Side-chain replacements in a nanobody against a Hibiscus protein

The target is suppressor of RPS4-RLD 1-like isoform X1 from Hibiscus syriacus.

Target sequence, possibly one domain of the protein: MLQMLKEDPTNPGSLILRGTAYALQREPEAAIADFTKTIQSKPSAVEAWRRRGRAQATLRKFIETIEDLTAALGFEPDSADILHERDSFFNPSL

Starting nanobody, numbered sequentially rather than by an antibody scheme: QVQLQESGGGLVQAGGSLRLSCAASGNIEDIRLMGWYRQAPGKEREFVAAITSRGITDYADSVKGRFTISRDNAKNTVYLQMNSLKPEDTAVYYCASKFWEYWGQGTQVTVSS

This is the structural model for those sequences.
Amino acid sequence: MLQMLKEDPTNPGSLILRGTAYALQREPEAAIADFTKTIQSKPSAVEAWRRRGRAQATLRKFIETIEDLTAALGFEPDSADILHERDSFFNPSL
Amino acid sequence: QVQLQESGGGLVQAGGSLRLSCAASGNIEDIRLMGWYRQAPGKEREFVAAITSRGITDYADSVKGRFTISRDNAKNTVYLQMNSLKPEDTAVYYCASKFWEYWGQGTQVTVSS
């Protein structure tokens, strides 16, 4: 999976897959880069915003996580799942 | 280091309003997220509301629609407007920052029936 995706894909779906593989291998900076490329080419890619937010959280960048999840909510304002996920980063000890 | 100073607490009758303030000083990165917790006697400290420096907010379910958090970034000050107060809101209210590593000394809010 990751080896096949180390080429520089322009397809948003392929970038999400490669970014997810980087995140699973504990390479959150590389994951963030791929999700950022996805967002640049397809700003409405809600899953890319959510996954970038989670990768930011593994770097303890929780405010950046809140910002990415808020951007995702701009496209899906009624998503209870995204709202709940964002709320958890306001109070990570709960 | 961050210093947090709460003010605005007091005694108010049920249905009334109070506005709390929290002035912050110190490292700007450590005050990007600020918020309010409260603790009633014999109870655990509980989350009330939080706000980021970009104005993104969150509220506990028990205060939604009654409390409003806001901030003035030029003054590094966060406000909690508390409307429709209930006796259950009686507590010491604490300002906090940096994912709750820094705390003020608290301000007493007492809501009489």
């Amino acid at each position: 999976m990751l080896q096949m995706l180390k080429e520089d894909p322009t397809n948003p779906g392929s970038l999400i897959l490669r970014g997810t593989a980087y995140a699973l291998q504990r390479e959150p900076e590389a994951a963030i880069a791929d999700f950022t490329k996805t967002i640049q080419s397809k700003p409405s890619a809600v899953e890319a915003w959510r996954r970038r937010g989670r990768a930011q959280a593994t770097l303890r960048k929780f405010i950046e996580t809140i910002e990415d999840l808020t951007a995702a909510l701009g496209f899906e304002p009624d998503s209870a799942d995204i709202l709940h996920e964002r709320d958890s980063f306001f109070n990570p000890s709960l | 280091q961050v210093q947090l100073q709460e003010s605005g607490g007091g005694l108010v009758q049920a249905g009334g309003s109070l506005r709390l303030s929290c002035a912050a000083s110190g490292n700007i990165e450590d005050i990007r997220l600020m918020g309010w917790y409260r603790q009633a006697p014999g109870k655990e400290r509980e989350f009330v509301a939080a706000i980021t420096s970009r104005g993104i907010t969150d509220y506990a379910d028990s205060v939604k629609g009654r409390f409003t958090i806001s901030r003035d970034n030029a003054k590094n000050t966060v406000y909690l407007q508390m409307n429709s107060l209930k006796p259950e809101d009686t507590a010491v209210y604490y300002c906090a920052s940096k994912f709750w590593e820094y705390w003020g000394q608290g301000t007493q809010v007492t809501v009489s029936s």

All structures and effects on binding are computed, not measured, and reflect how a structure prediction model judges each interface.

Problem 1. What does Arg54His, in the nanobody's CDR2, do to the starting design?

Solution. Predicted binding is reduced. Arg54 lies against target Glu67 and forms a salt bridge with it, whereas the variant cannot be placed reliably on the target. Histidine is shorter and mostly neutral, so it probably cannot keep that pairing. The starting design remains the baseline, the best design so far, on which each step builds.

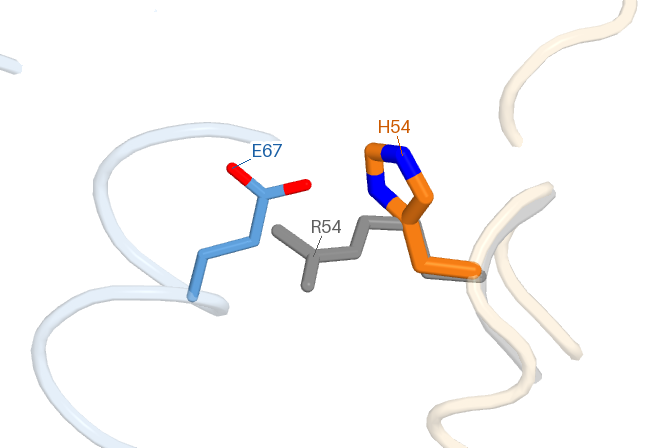
Arg54His beside target Glu67, with the old side chain gray, the new one orange and the target's residues blue. Only one of the repeated predictions is pictured each time, with dashes for its possible hydrogen bonds; the text goes by what most predictions agree on, which may be fewer bonds.

Problem 2. How does Phe99Ser, in CDR3, fare?

Solution. It is predicted to be severely damaging. Phe99 nestles against target Phe62, Ile63 and Pro92, and with serine no convincing complex emerges. A small polar side chain would presumably leave this hydrophobic patch uncovered.

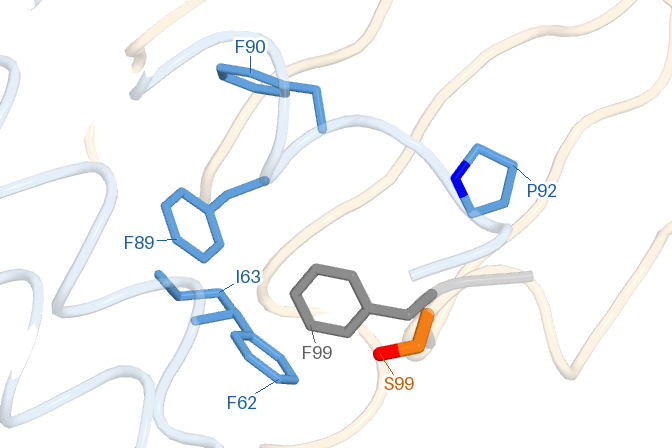
Phe99Ser with target Phe62, Ile63 and Pro92.

Problem 3. What follows from Ile56Tyr/Thr57Leu in CDR2?

Solution. The calculation strongly disfavors the pair. Ile56 rests on target Ile66, Glu67 and Thr70 along a helix, while Thr57 only grazes target Arg86 and Phe90. The variant's placement is uncertain. Tyrosine may be too bulky against the helix, but either replacement could be responsible.

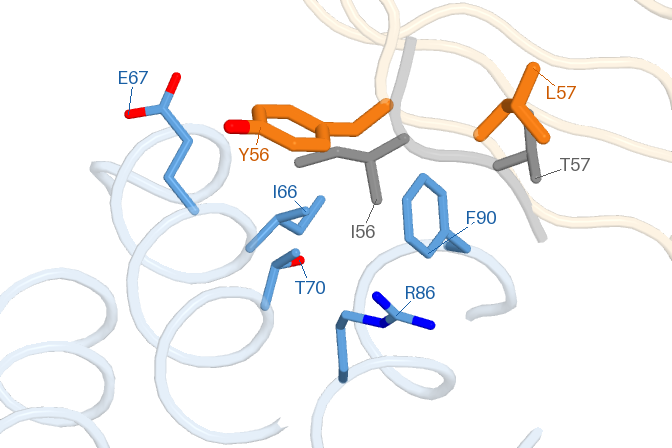
Ile56Tyr/Thr57Leu with target Ile66, Glu67, Thr70, Arg86 and Phe90.

Problem 4. What about Ile56Phe/Thr57Val at the same positions?

Solution. This variant is predicted to bind much more weakly. No dependable model shows what replaces the helix contacts of Ile56. Both pairs put a ring at position 56, which suggests, without isolating the cause, that a branched aliphatic side chain fits better.

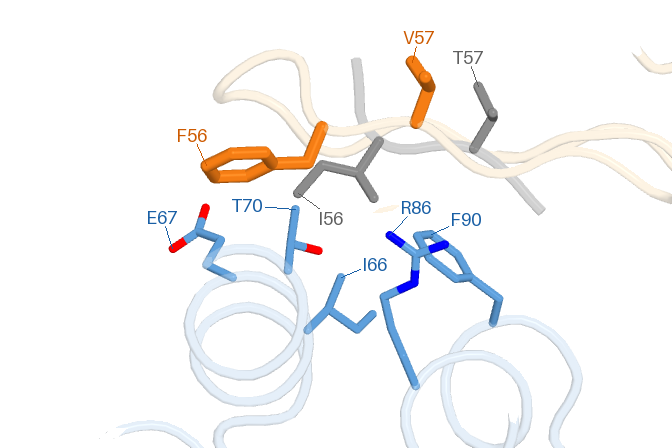
Ile56Phe/Thr57Val with target Ile66, Glu67, Thr70, Arg86 and Phe90.

Problem 5. How does Arg32Phe/Arg54Thr, spanning CDR1 and CDR2, compare with the baseline?

Solution. Predicted binding is greatly reduced. Arg32 leans on target Ile63 and forms a salt bridge with target Glu64, while Arg54 pairs with target Glu67. The variant has no trustworthy arrangement, plausibly because both positive charges facing this acidic helix are gone.

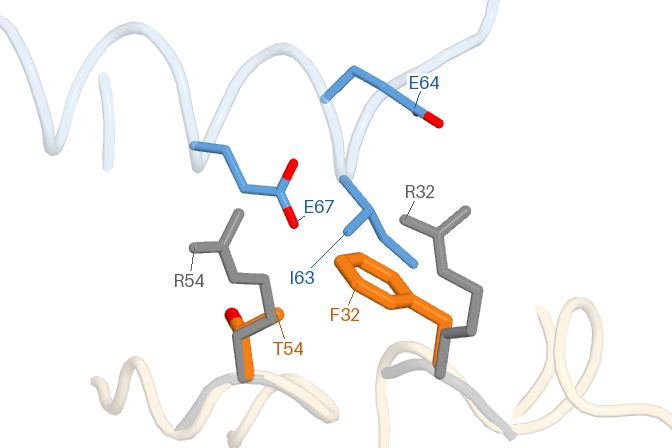
Arg32Phe/Arg54Thr laid onto the earlier design's pose, with target Ile63, Glu64 and Glu67.

Problem 6. What is the effect of Thr57Val/Asp58Gly in CDR2?

Solution. The pair is predicted to be advantageous and becomes the baseline. Asp58 contacts target Phe90 but sits near the like charge of target Asp87. Glycine removes that charge and only brushes Phe90. Val57, like threonine, skims target Arg86 and Phe90.

Elsewhere, Arg32 gains a salt bridge to target Glu67, Phe47 meets target Asn91 and Ile56 reaches target Arg86, while Trp100 loses its hydrogen bond to target Asn91. Relief of repulsion is a reasonable explanation, though neither replacement is tested alone.

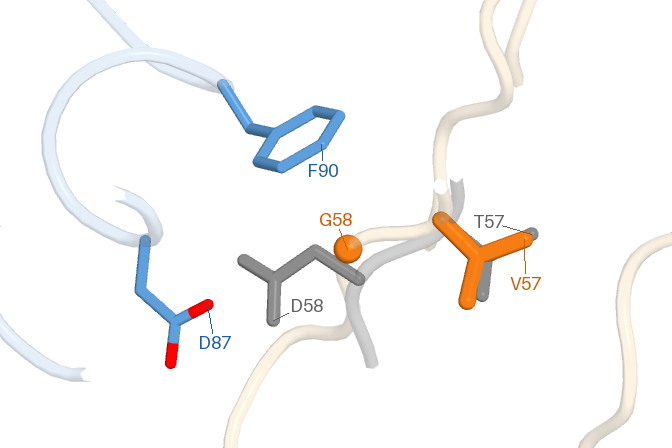
Thr57Val/Asp58Gly with target Asp87 and Phe90.

Problem 7. How does this baseline respond to Phe99Trp in CDR3?

Solution. The replacement is predicted to impair binding. In this baseline Phe99 touches target Phe62, Ile63, Phe90 and Pro92. Tryptophan trades target Ile63 for Phe89 and keeps the rest, so the larger ring may sit less well in the patch.

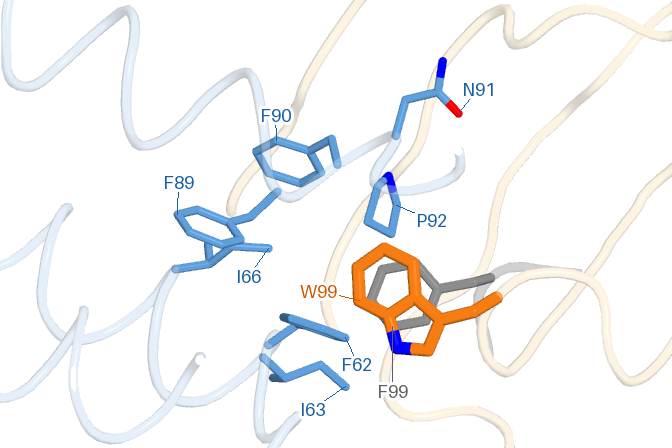
Phe99Trp with target Phe62, Ile63, Phe89, Phe90 and Pro92.

Problem 8. What happens with Gly58Val in CDR2?

Solution. It is disfavored by the calculation, and Gly58 stays. Valine presses against target Asp87 and Phe90, and Trp100 gains a hydrogen bond to the backbone of target Phe90. However, two nanobody framework contacts disappear: Phe47 against target Asn91, and the salt bridge from Lys64 to target Asp87. Filling this space seems to cost more nearby than it gains locally.

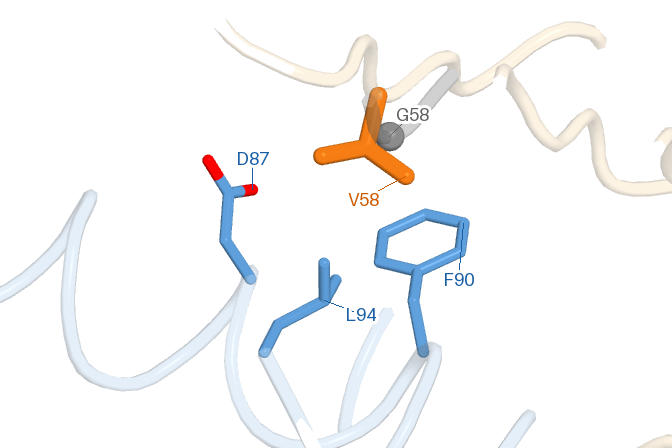
Gly58Val with target Asp87, Phe90 and Leu94.

Problem 9. What does Arg32Asn/Ala50Ser, in CDR1 and CDR2, bring?

Solution. It is predicted to be highly damaging, and the complex is too uncertain to interpret. Arg32 contacts target Ile63 and bridges to target Glu64 and Glu67, whereas Ala50 hardly reaches target Phe90. Losing arginine's charge and length is the likelier cause, but serine's share is unknown.

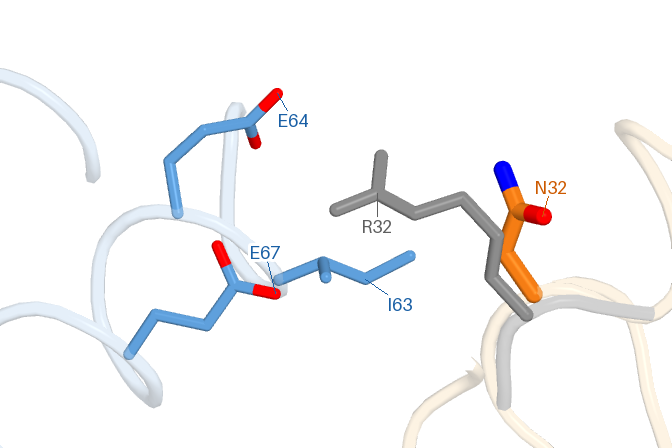
Arg32Asn with target Ile63, Glu64 and Glu67.

Problem 10. How does Ala50Arg in CDR2 fare?

Solution. The variant is predicted to bind more weakly. Where alanine makes only glancing contact, arginine lies against target Phe90 and hydrogen bonds to its backbone. These added contacts do not explain the loss, although crowding a large charged group beside a hydrophobic ring may carry a cost.

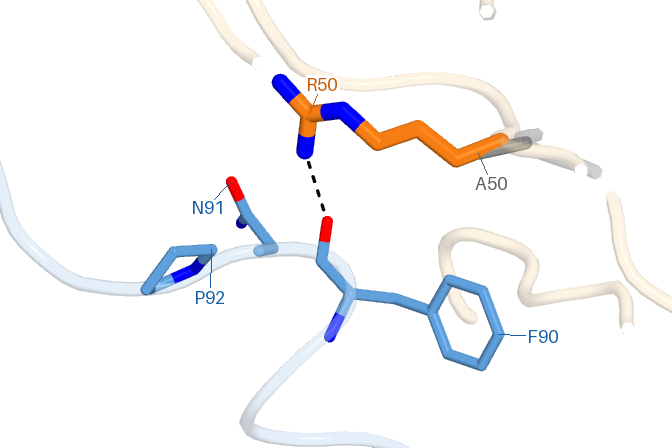
Ala50Arg with target Phe90, Asn91 and Pro92.

Problem 11. What results from Leu33Val/Arg54Phe in CDR1 and CDR2?

Solution. Predicted binding is sharply reduced, with no reliable placement of the nanobody. Leu33 spans target Ile63 and Phe90, which the shorter valine may not manage, and phenylalanine cannot reproduce the salt bridge from Arg54 to target Glu67. Either or both could matter.

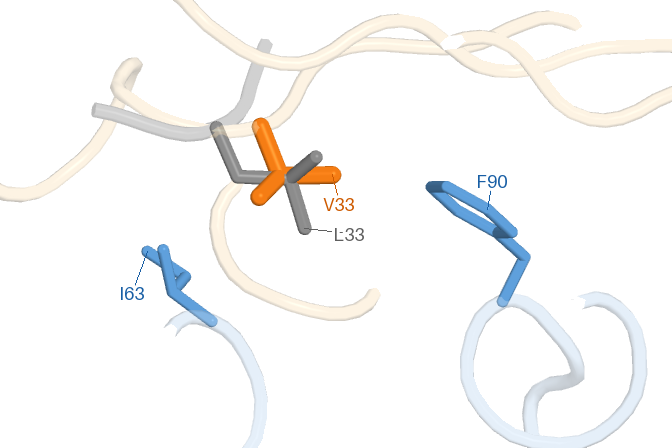
Leu33Val with target Ile63 and Phe90.

Problem 12. What does Leu33Tyr in CDR1 do?

Solution. It is predicted to improve binding and joins the baseline. Tyrosine keeps leucine's contacts with target Ile63 and Phe90 and adds a hydrogen bond to the Phe90 backbone. Its ring appears to cover the hydrophobic surface while its hydroxyl finds a polar partner.

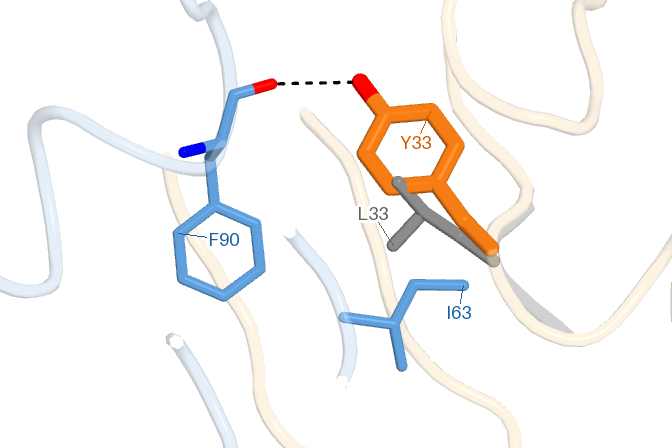
Leu33Tyr with target Ile63 and Phe90.

Problem 13. How does Phe99Tyr in CDR3 compare?

Solution. It is predicted to be tolerated, with binding about unchanged, so Phe99 stays. Tyrosine retains target Phe62, Ile63 and Pro92 as partners, adds target Phe90, and hydrogen bonds to the backbone of target Phe89. The new bond may merely repay the cost of taking the hydroxyl out of water.

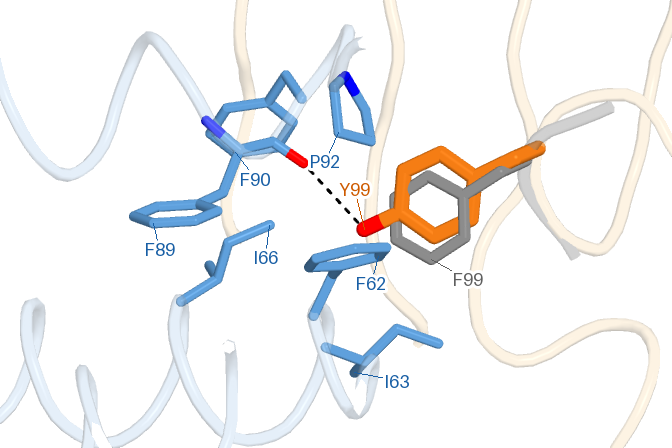
Phe99Tyr with target Phe62, Ile63, Phe89, Phe90 and Pro92.

Problem 14. What is the effect of Tyr33Leu/Arg54Phe in CDR1 and CDR2?

Solution. The calculation strongly disfavors it. Leu33 still touches target Ile63 and Phe90 but lacks the backbone hydrogen bond. Phe54 lies against target Glu67, as does Arg54, which shows no salt bridge in this baseline's model. Ala50 gains contact with target Phe90. Undoing step 12 probably explains part of the loss, and its size hints that phenylalanine also suits the acidic neighbor poorly.

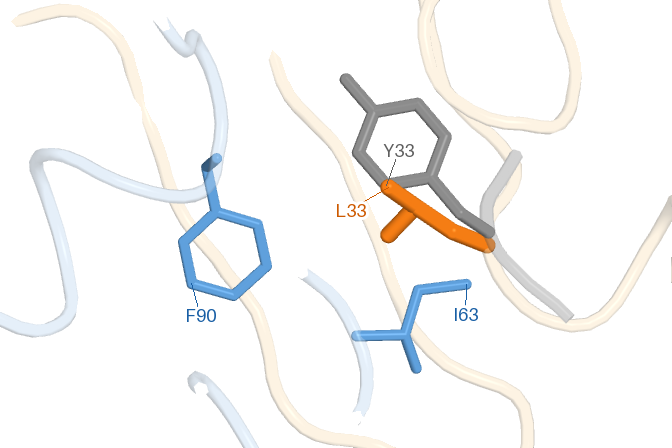
Tyr33Leu with target Ile63 and Phe90.

Problem 15. What happens with Phe99Leu in CDR3?

Solution. The variant is predicted to bind far more weakly and yields no credible complex. Leucine is hydrophobic too, so the patch formed by target Phe62, Ile63 and Pro92 seems to need a broad, flat aromatic ring.

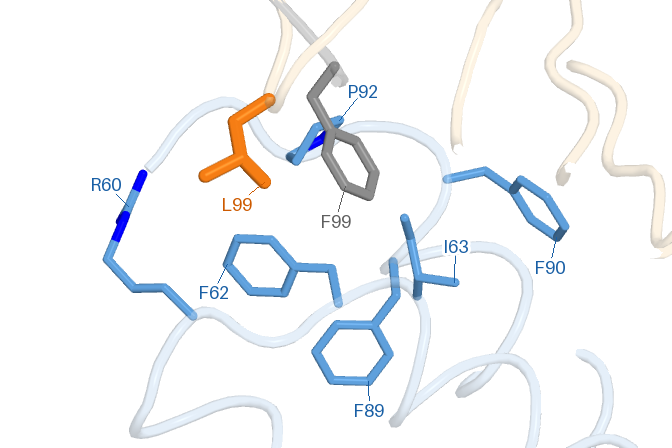
Phe99Leu with target Phe62, Ile63 and Pro92.

Problem 16. How does Ile28Pro in CDR1 fare?

Solution. Predicted binding is improved, and Pro28 enters the baseline. Neither residue makes persistent contact with the target, so contacts do not explain the gain. Proline restricts the backbone and might steady the loop carrying Arg32 and Tyr33.

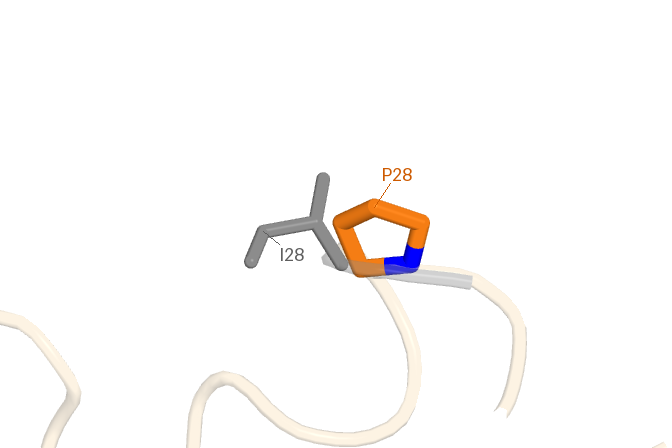
Ile28Pro, with no target residue close enough to be drawn.

Problem 17. With Pro28 in place, what does Phe99Leu do?

Solution. It is again predicted to be severely damaging, and the nanobody's position is again unclear. Phe99 still covers target Phe62, Ile63 and Pro92 in the baseline, and the CDR1 change apparently cannot compensate for losing its ring.

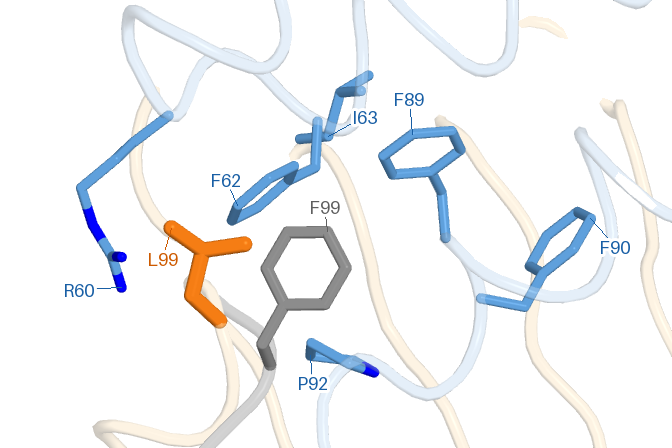
Phe99Leu with target Phe62, Ile63 and Pro92.

Problem 18. What follows from Val57Leu/Phe99Trp in CDR2 and CDR3?

Solution. The pair is predicted to impair binding greatly. Leu57, like valine, only grazes target Phe90. Trp99 keeps phenylalanine's contacts with target Phe62, Ile63 and Pro92 and adds a hydrogen bond to the backbone of target Phe89, while Ala50 settles against target Phe90. These contacts leave the loss unexplained. Tryptophan alone is disfavored in step 7, but leucine may contribute too.

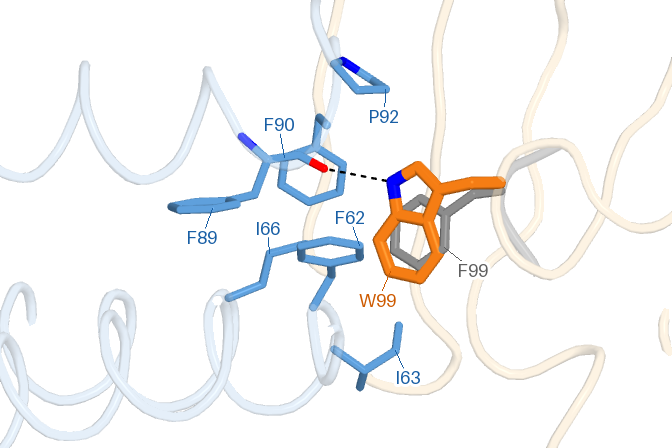
Phe99Trp with target Phe62, Ile63, Phe89 and Pro92.

Problem 19. What does Tyr33Asn/Trp100Leu, in CDR1 and CDR3, bring?

Solution. Predicted binding is much reduced, and no dependable complex emerges. In the baseline, Tyr33 covers target Ile63 and Phe90 and bonds to the latter's backbone, while Trp100 rests on target Leu94. Smaller side chains probably give up some of this contact, though their effects cannot be separated.

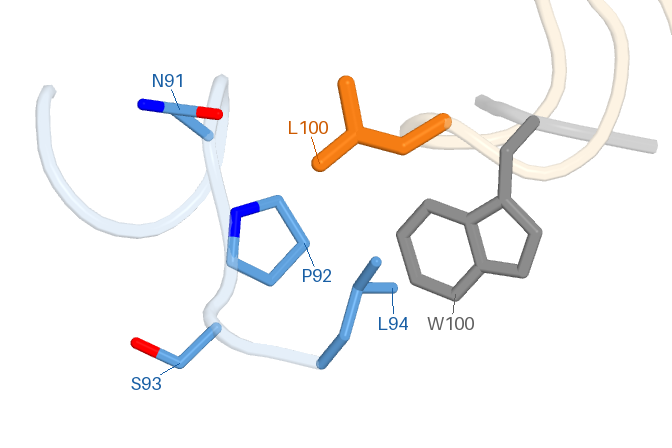
Trp100Leu with target Asn91, Pro92, Ser93 and Leu94.

The best design overall carries Ile28Pro/Leu33Tyr/Thr57Val/Asp58Gly. It is predicted to bind far more tightly than the starting nanobody, and its interface is modelled with moderate confidence.

Final sequence: QVQLQESGGGLVQAGGSLRLSCAASGNPEDIRYMGWYRQAPGKEREFVAAITSRGIVGYADSVKGRFTISRDNAKNTVYLQMNSLKPEDTAVYYCASKFWEYWGQGTQVTVSS

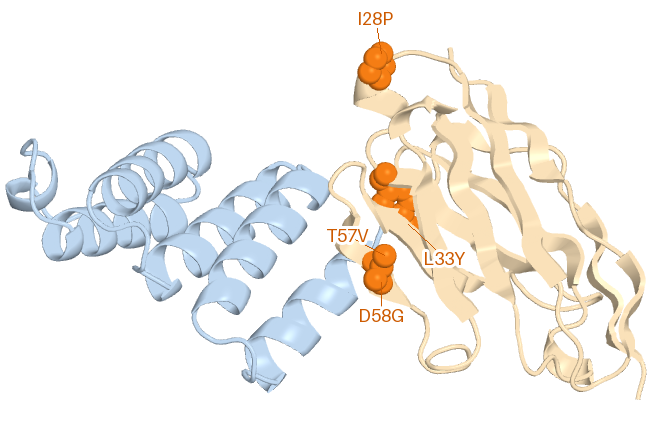
The final complex, with the target pale blue, the nanobody pale orange and the side chains that differ from the start as orange spheres.

The predictions favor a binder that covers the target's hydrophobic Phe62, Ile63, Phe90 and Pro92 with aromatic rings. Nanobody position 99 prefers phenylalanine or tyrosine, and position 33 prefers tyrosine, which also bonds to the target backbone. Ile56, Phe47 and Trp100 supply the surrounding packing, although none is tested alone.

Around that core, the predictions favor complementary charge: Arg32 and Arg54 face target Glu64 and Glu67, and nanobody Lys64 pairs with target Asp87. They also favor Gly58 together with Val57, alanine over arginine at position 50, and proline at position 28, outside the contact surface.

The calculations argue against serine, leucine or tryptophan at 99, histidine at 54 and valine at 58. On the weaker evidence of paired replacements, they also discourage losing Arg32, placing a ring at 56 or leaving an acidic side chain near target Asp87. Extra contacts or hydrogen bonds do not by themselves ensure tighter predicted binding.